Student: The target is a bacterial Pleckstrin homology domain-containing protein from Buchananella hordeovulneris.

Target sequence: MSWFAVNKLEMVDICDISAEFSPVLMENERVVLGFKGIRDAVVFTDRRVLFMNRQGLTGKKTAYTTIPYTRIQAFELETAGTLDIDSEVKMWVAGLGAARLCFTPGTFIYGIGELLNEKCLNY

Starting minibinder: MLKIFLEAQDEKGRWYEIGSGKLKGNKLDVKLASDKKQASKSLEVKSAKEFNKAIKKLMKEAKEFNAKYKPYPDLPPKPKRYRILFLNLN

The predicted pose of the binder on its target:
Amino acid sequence: MSWFAVNKLEMVDICDISAEFSPVLMENERVVLGFKGIRDAVVFTDRRVLFMNRQGLTGKKTAYTTIPYTRIQAFELETAGTLDIDSEVKMWVAGLGAARLCFTPGTFIYGIGELLNEKCLNY
Amino acid sequence: MLKIFLEAQDEKGRWYEIGSGKLKGNKLDVKLASDKKQASKSLEVKSAKEFNKAIKKLMKEAKEFNAKYKPYPDLPPKPKRYRILFLNLN
């Protein structure tokens, strides 16, 4: 069961997606990976995972959700057997449950896994 | 401590284990599994880069091991999907 799910995510240019998150990005915060869906977007920064979604009947209301890497208890990468025809990332967030990210075909998700291993795990 | 679980999915949507791992300090212990054989090894990993490289190799080895020593006769030689779970127990 997931409390949050975003579908049809495609990798996007970091500069373009950073502008969309400018209301909540901190001065020294840098976007490392960015993905955009139909009404939603997800960025992975050097400090946290940020979600943006359009809400309400008209889609005029924008919500931003922050998940610090320290709150991610577990994550899972799921992919098809070859070429990542479709793929998912799940992140279990302390106190909230799972966030599920579903990507369009051809999206390379192992970069997300490498970033999460770097940011969420102790070495 | 970090726990790692590697699973494959059959054509009926059932998930089955193909490997597992445990990272404690710099020591990465891994297992590859099927119904007929198990194999294990330990690696030293000192960085996220070394860890990520070891995980990519582990997934490849787990796929090959499971193809050779299938857990059940009715499982396909090429699973539909794969997943890897990283669980931080700290």
């Amino acid at each position: 069961m997931s409390w949050f799910a975003v579908n049809k995510l495609e990798m996007v240019d970091i500069c373009d997606i950073s502008a969309e998150f400018s209301p909540v990005l901190m001065e020294n915060e840098r976007v490392v990976l960015g993905f955009k869906g139909i009404r939603d977007a997800v960025v992975f920064t050097d400090r946290r995972v940020l979600f943006m979604n359009r809400q309400g009947l008209t889609g005029k209301k924008t919500a931003y959700t922050t998940i610090p890497y320290t709150r991610i208890q577990a994550f899972e990468l799921e992919t098809a057997g070859t070429l990542d025809i479709d793929s998912e990332v799940k992140m279990w967030v302390a106190g909230l449950g799972a966030a599920r990210l579903c990507f369009t075909p051809g999206t390379f998700i192992y970069g997300i896994g490498e970033l999460l291993n770097e940011k969420c795990l102790n070495y | 401590m970090l726990k790692i679980f590697l699973e494959a999915q059959d054509e009926k949507g059932r998930w089955y284990e193909i490997g597992s791992g445990k990272l404690k300090g710099n020591k990465l212990d891994v297992k590859l599994a099927s119904d007929k054989k198990q194999a294990s090894k330990s690696l030293e990993v000192k960085s996220a880069k070394e860890f990520n490289k070891a995980i990519k190799k582990l997934m490849k080895e787990a796929k090959e091991f499971n193809a050779k020593y299938k857990p059940y006769p009715d499982l396909p030689p090429k699973p539909k999907r794969y997943r890897i779970l990283f669980l931080n127990l700290n």

All structures and binding effects here are model predictions, so experiments might show something different.

What happens if the binder gets L85F and F86V?

Tutor: The pair is expected to hurt badly. In the binder's fifth strand, L85 rests against target E76 and W92, while F86 pairs its backbone with target F75 and contacts F75 and N117. The variant has no reliable placement on the target, and neither swap can be blamed individually.

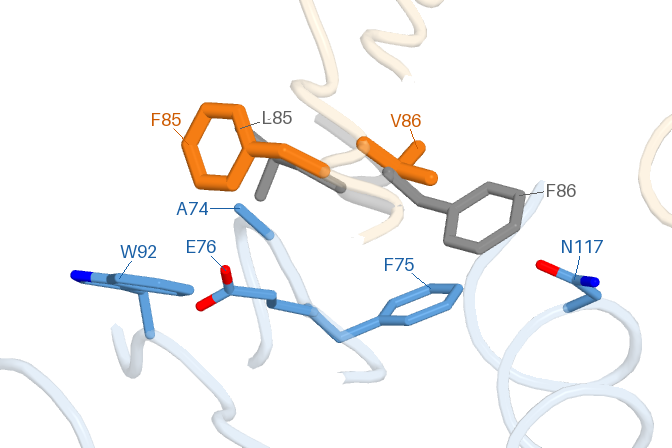
Binder swaps L85F and F86V near target F75, E76, W92 and N117, with old side chains gray, new ones orange and target residues blue. Only one of the repeated predictions is pictured each time, with dashes for its possible hydrogen bonds; a bond that most other predictions lack is treated as absent in the text.

Student: What about L85Y alone?

Tutor: That too is expected to hurt greatly, leaving the binding arrangement uncertain. Tyrosine's rigid, polar-tipped ring may not fit where leucine meets target E76 and W92.

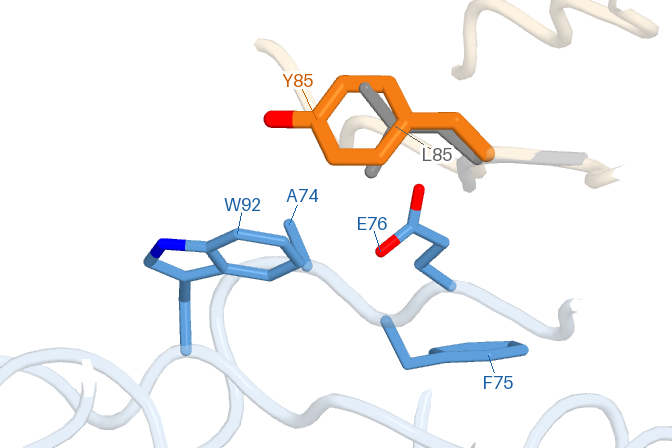
L85Y beside target E76 and W92.

Student: And F86L?

Tutor: Predicted binding suffers heavily, and no dependable pose emerges. Leucine is still hydrophobic, so the surface at target F75 and N117 may need phenylalanine's broad, flat ring.

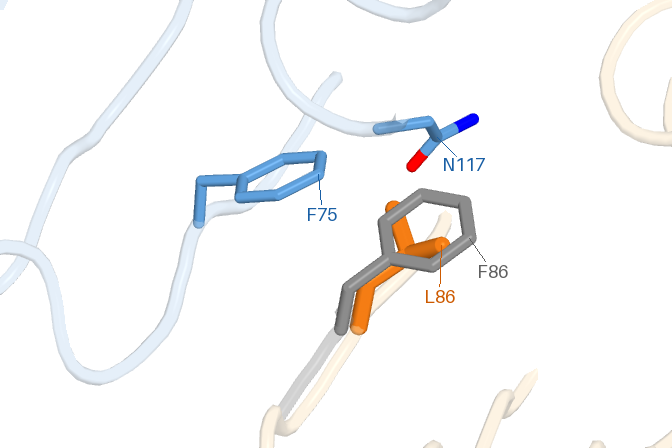
F86L beside target F75 and N117.

Student: How does R83Q fare in the same strand?

Tutor: Expect it to hurt a lot. R83 lies along target E76 and E78, forming a salt bridge with E76. Neutral glutamine cannot supply that charge, which may be why this variant has no clear docking position.

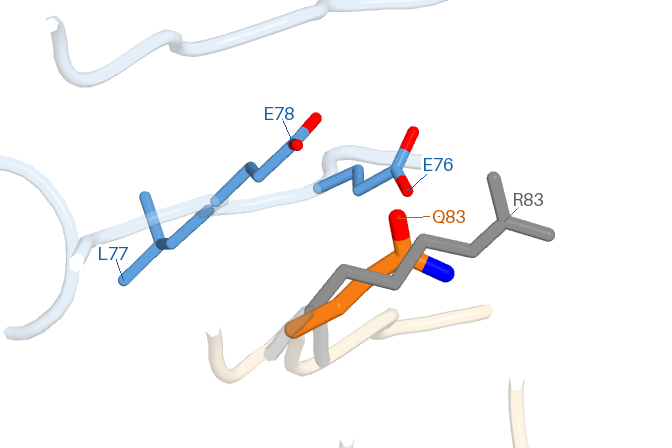
R83Q near target E76 and E78.

Student: What does L23Y do in the binder's second strand?

Tutor: It is expected to help, so this variant becomes the parent. Both leucine and tyrosine contact target Y123. The partner is unchanged, but an aromatic ring with a hydroxyl may complement it better.

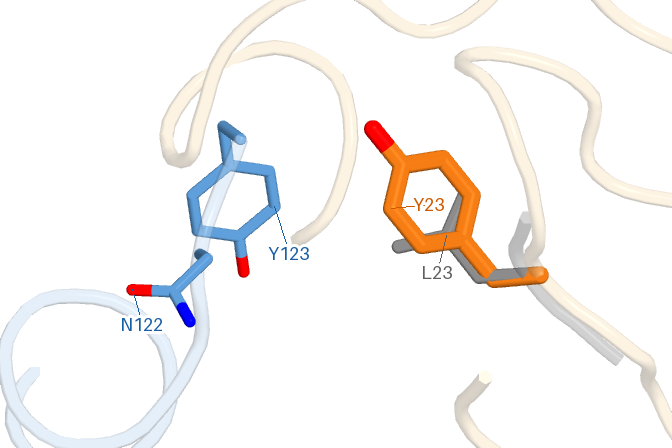
L23Y near target N122 and Y123.

Student: Suppose that parent gets A48F and F86Q.

Tutor: Together they are expected to hurt severely, and the pose becomes unreliable. A48, in the binder's helix, sits against target E118 and Y123, where phenylalanine could be too bulky. Glutamine also removes the ring that meets target F75, so either swap could be responsible.

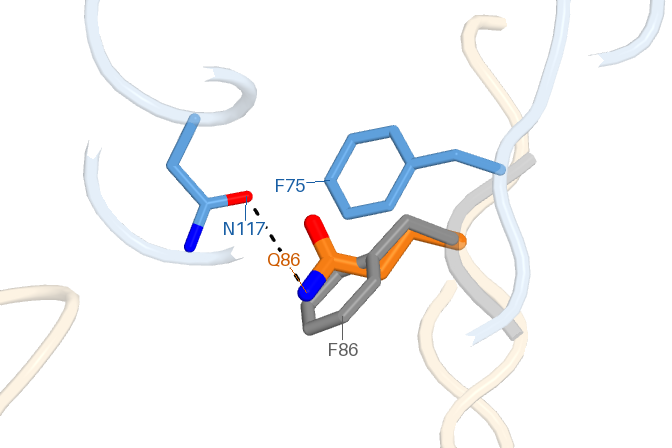
F86Q beside target F75 and N117.

Student: What about A48Q with K80R?

Tutor: This combination should also hurt greatly, with no trustworthy placement predicted. The binder's loop residue K80 hydrogen-bonds to target G81 backbone to backbone, which arginine could do too. Crowding at binder position 48 is plausible, though untested on its own.

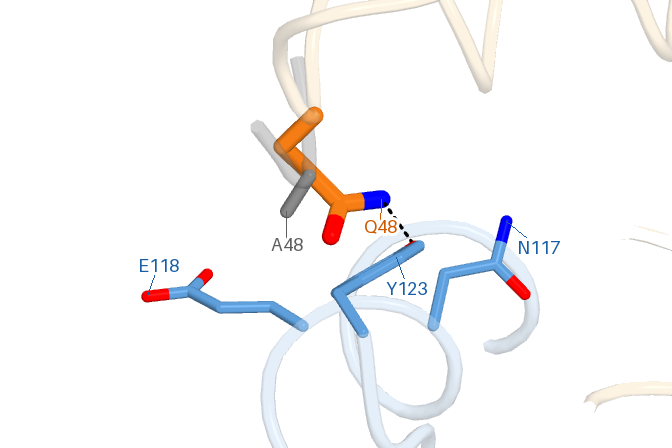
A48Q near target E118 and Y123.

Student: How about R81K, at the start of the fifth strand?

Tutor: It is expected to hurt this parent substantially. R81 lies against target E78, forms a salt bridge with it and hydrogen-bonds to the backbone of target D86. Lysine keeps only the salt bridge, perhaps because it lacks arginine's reach and broad bonding head.

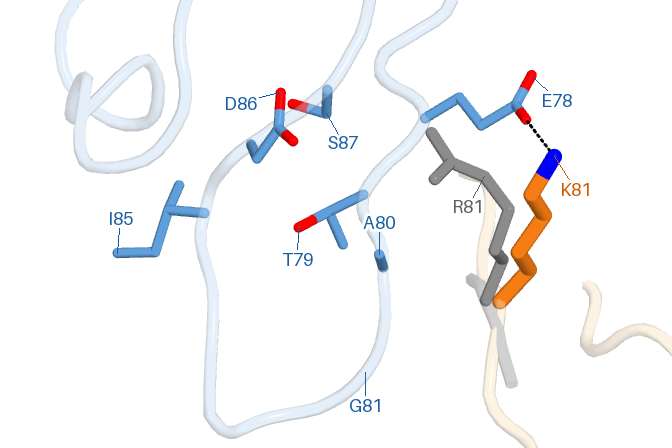
R81K near target E78 and D86.

Student: And A48M with F86H?

Tutor: The prediction is that they hurt a great deal, leaving the pose unresolved. Methionine adds bulk by target E118 and Y123, and histidine offers target F75 a smaller, more polar ring. Their effects cannot be separated.

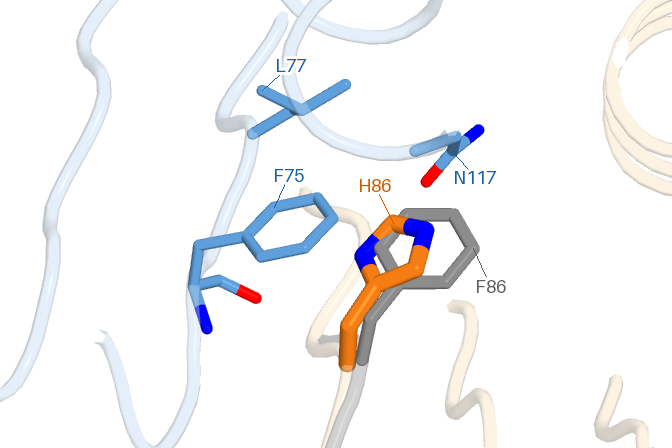
F86H near target F75 and N117.

Student: What do F51W and N52V do in the binder's helix?

Tutor: They are expected to hurt sharply. F51 nestles against target N117, L121 and Y123, while N52 hydrogen-bonds to target N117 and the backbone of E114. Tryptophan may be oversized, and valine's side chain cannot make those bonds, but without a credible pose the cause stays open.

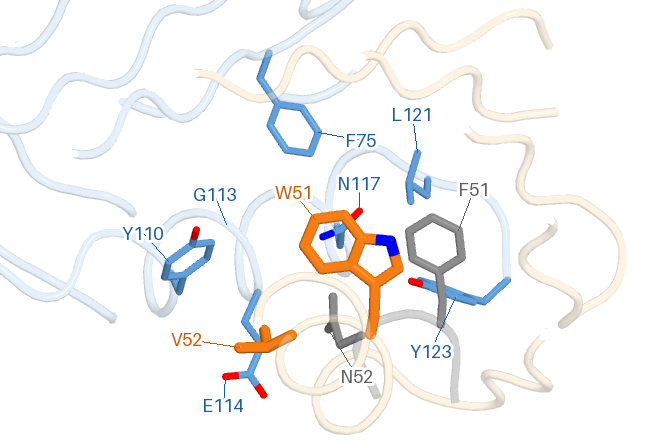
F51W and N52V near target E114, N117, L121 and Y123.

Student: What about Y23F with R81A?

Tutor: Modelled binding is hurt badly. Binder position 23 loses its steady contact with target Y123. Alanine gives up the salt bridge to target E78 and the hydrogen bond to D86, merely grazing target residues E78 to G81. Both losses could contribute.

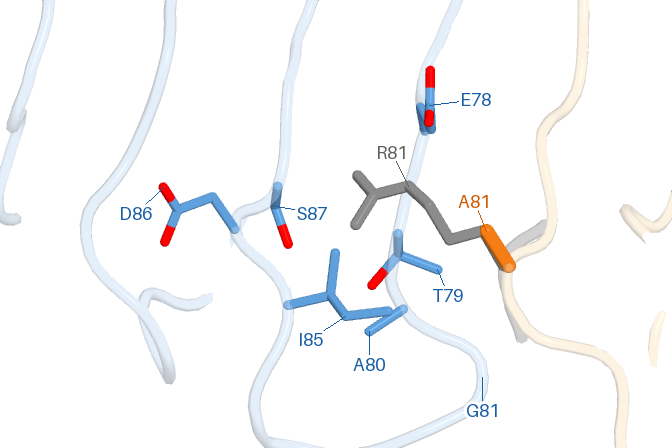
R81A near target E78, G81 and D86.

Student: And Y23F by itself?

Tutor: It is expected to hurt, though less than the pair, suggesting R81A added damage. Phenylalanine still contacts target Y123. The missing hydroxyl seems to matter, but the contacts don't show why.

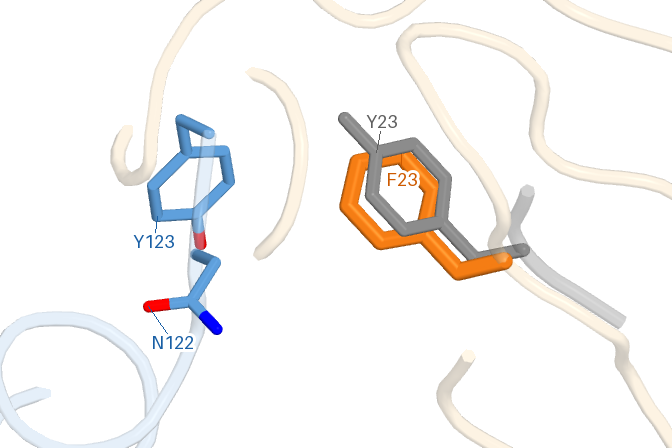
Y23F near target N122 and Y123.

Student: How do K56A and L87I fare?

Tutor: These are expected to help, and both enter the parent. Alanine abandons the salt bridge from the binder's helix to target E114, so that bridge appears dispensable. In the fifth strand, L87 only brushes target Q73 and A74, whereas isoleucine settles against A74. Its branched shape generally suits strands, but neither swap can take sole credit.

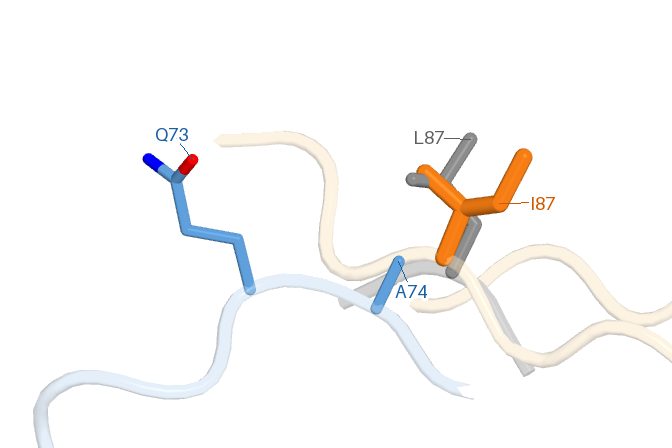
L87I beside target Q73 and A74.

Student: What if the new parent gets Y23L and I84H?

Tutor: That is expected to hurt considerably. Leucine scarcely reaches target Y123. Histidine keeps the backbone bond to target L77 but loses isoleucine's side-chain contact with it, so strand pairing alone may not be enough.

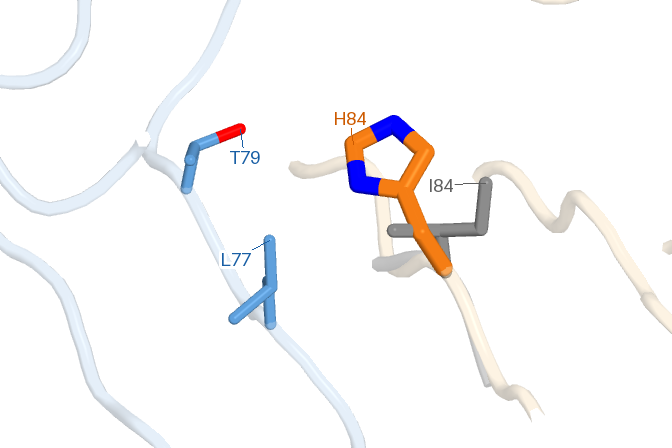
I84H near target L77 and T79.

Student: And F51T with N52L?

Tutor: Expect these to hurt greatly as well. Threonine loses target L121 and Y123 and hardly meets N117. Leucine trades asparagine's hydrogen bonds for contact with target Y110, G113 and E114. The binder's strand seems to shift too: F86 replaces I84 against target L77, and binder K80 loses its bond to target G81.

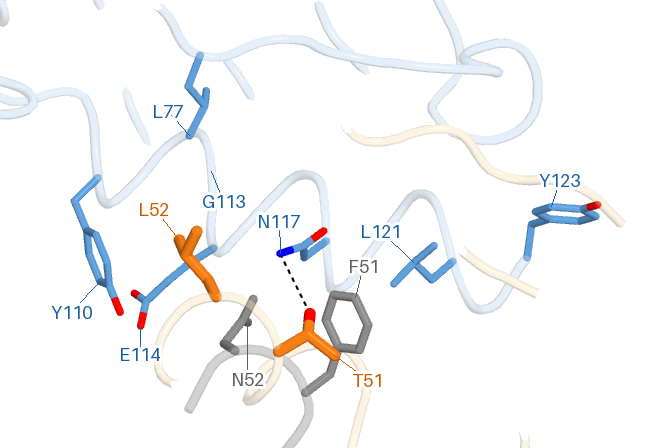
F51T and N52L near target Y110, E114, N117 and Y123.

Student: What about M59E with R81K?

Tutor: The pair is expected to help and is carried forward. Binder M59 has no lasting target contact, and glutamate only skims target Y110. K81 keeps the salt bridge to target E78 and adds contact with target I85. Elsewhere, binder L89 gains contact with target I72 and Q73, including a backbone bond to Q73.

R81K hurt earlier, but this parent's arginine already lacks the bond to target D86, so lysine may have less to lose. Which swap drives the gain is unknown.

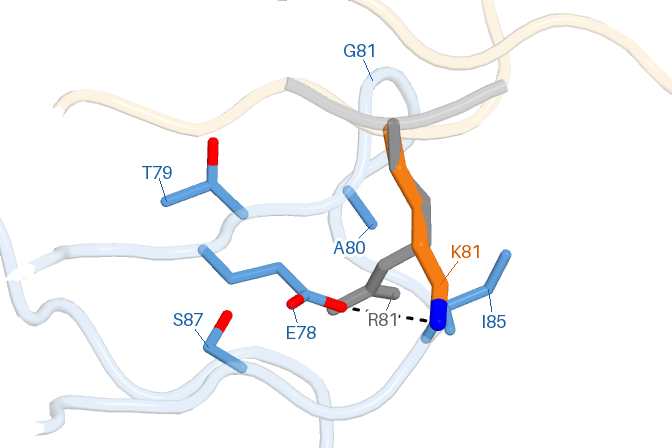
R81K near target E78 and I85.

Student: What do Y23F and L85Y do to this parent?

Tutor: They are expected to hurt heavily, with no convincing pose. They alter the contacts with target Y123 and with target E76 and W92, and each was already unfavorable alone in an earlier parent.

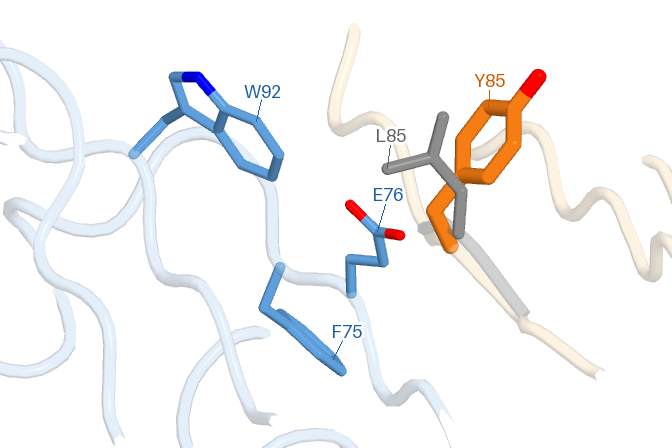
L85Y beside target E76 and W92.

Student: Which design is best overall?

Tutor: The one carrying L23Y, K56A, M59E, R81K and L87I. It is predicted to bind far better than the start, with a confidently modelled interface.

Final sequence: MLKIFLEAQDEKGRWYEIGSGKYKGNKLDVKLASDKKQASKSLEVKSAKEFNKAIAKLEKEAKEFNAKYKPYPDLPPKPKKYRILFINLN

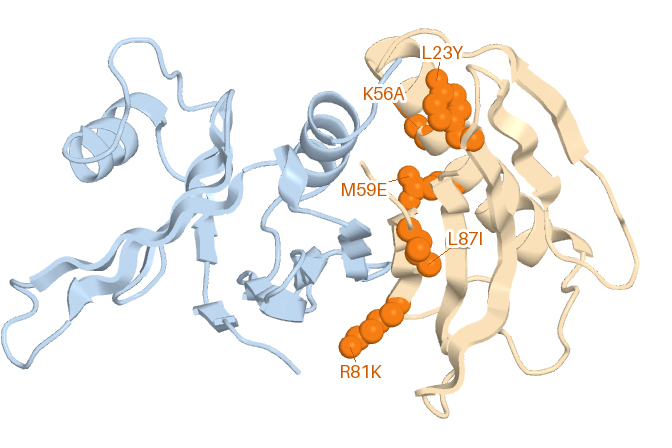
The final complex, with the target pale blue, the binder pale orange and side chains that differ from the start as orange spheres.

Student: So what does this target want from a binder?

Tutor: The predictions favor a binder strand and its flanking loops pairing with the target backbone from Q73 to G81. Along it, they favor positive side chains at binder positions 81 and 83, facing target E78 and E76, with arginine or lysine at 81 depending on context. Hydrophobic shape also counts: binder I84 against target L77, L85 against W92, F86 against F75, and L89 near I72 and L121.

Around the target's C-terminal helix and tail, they favor binder Y23 against Y123, F51 against N117, L121 and Y123, and N52 hydrogen-bonding to E114 and N117. Binder position 48 is probably best kept small, although the evidence for 48, 51, 52 and 84 comes only from paired swaps.

The clearest changes to avoid in the binder are neutralizing R83, putting tyrosine at 85, replacing the ring of F86 and removing the hydroxyl of Y23.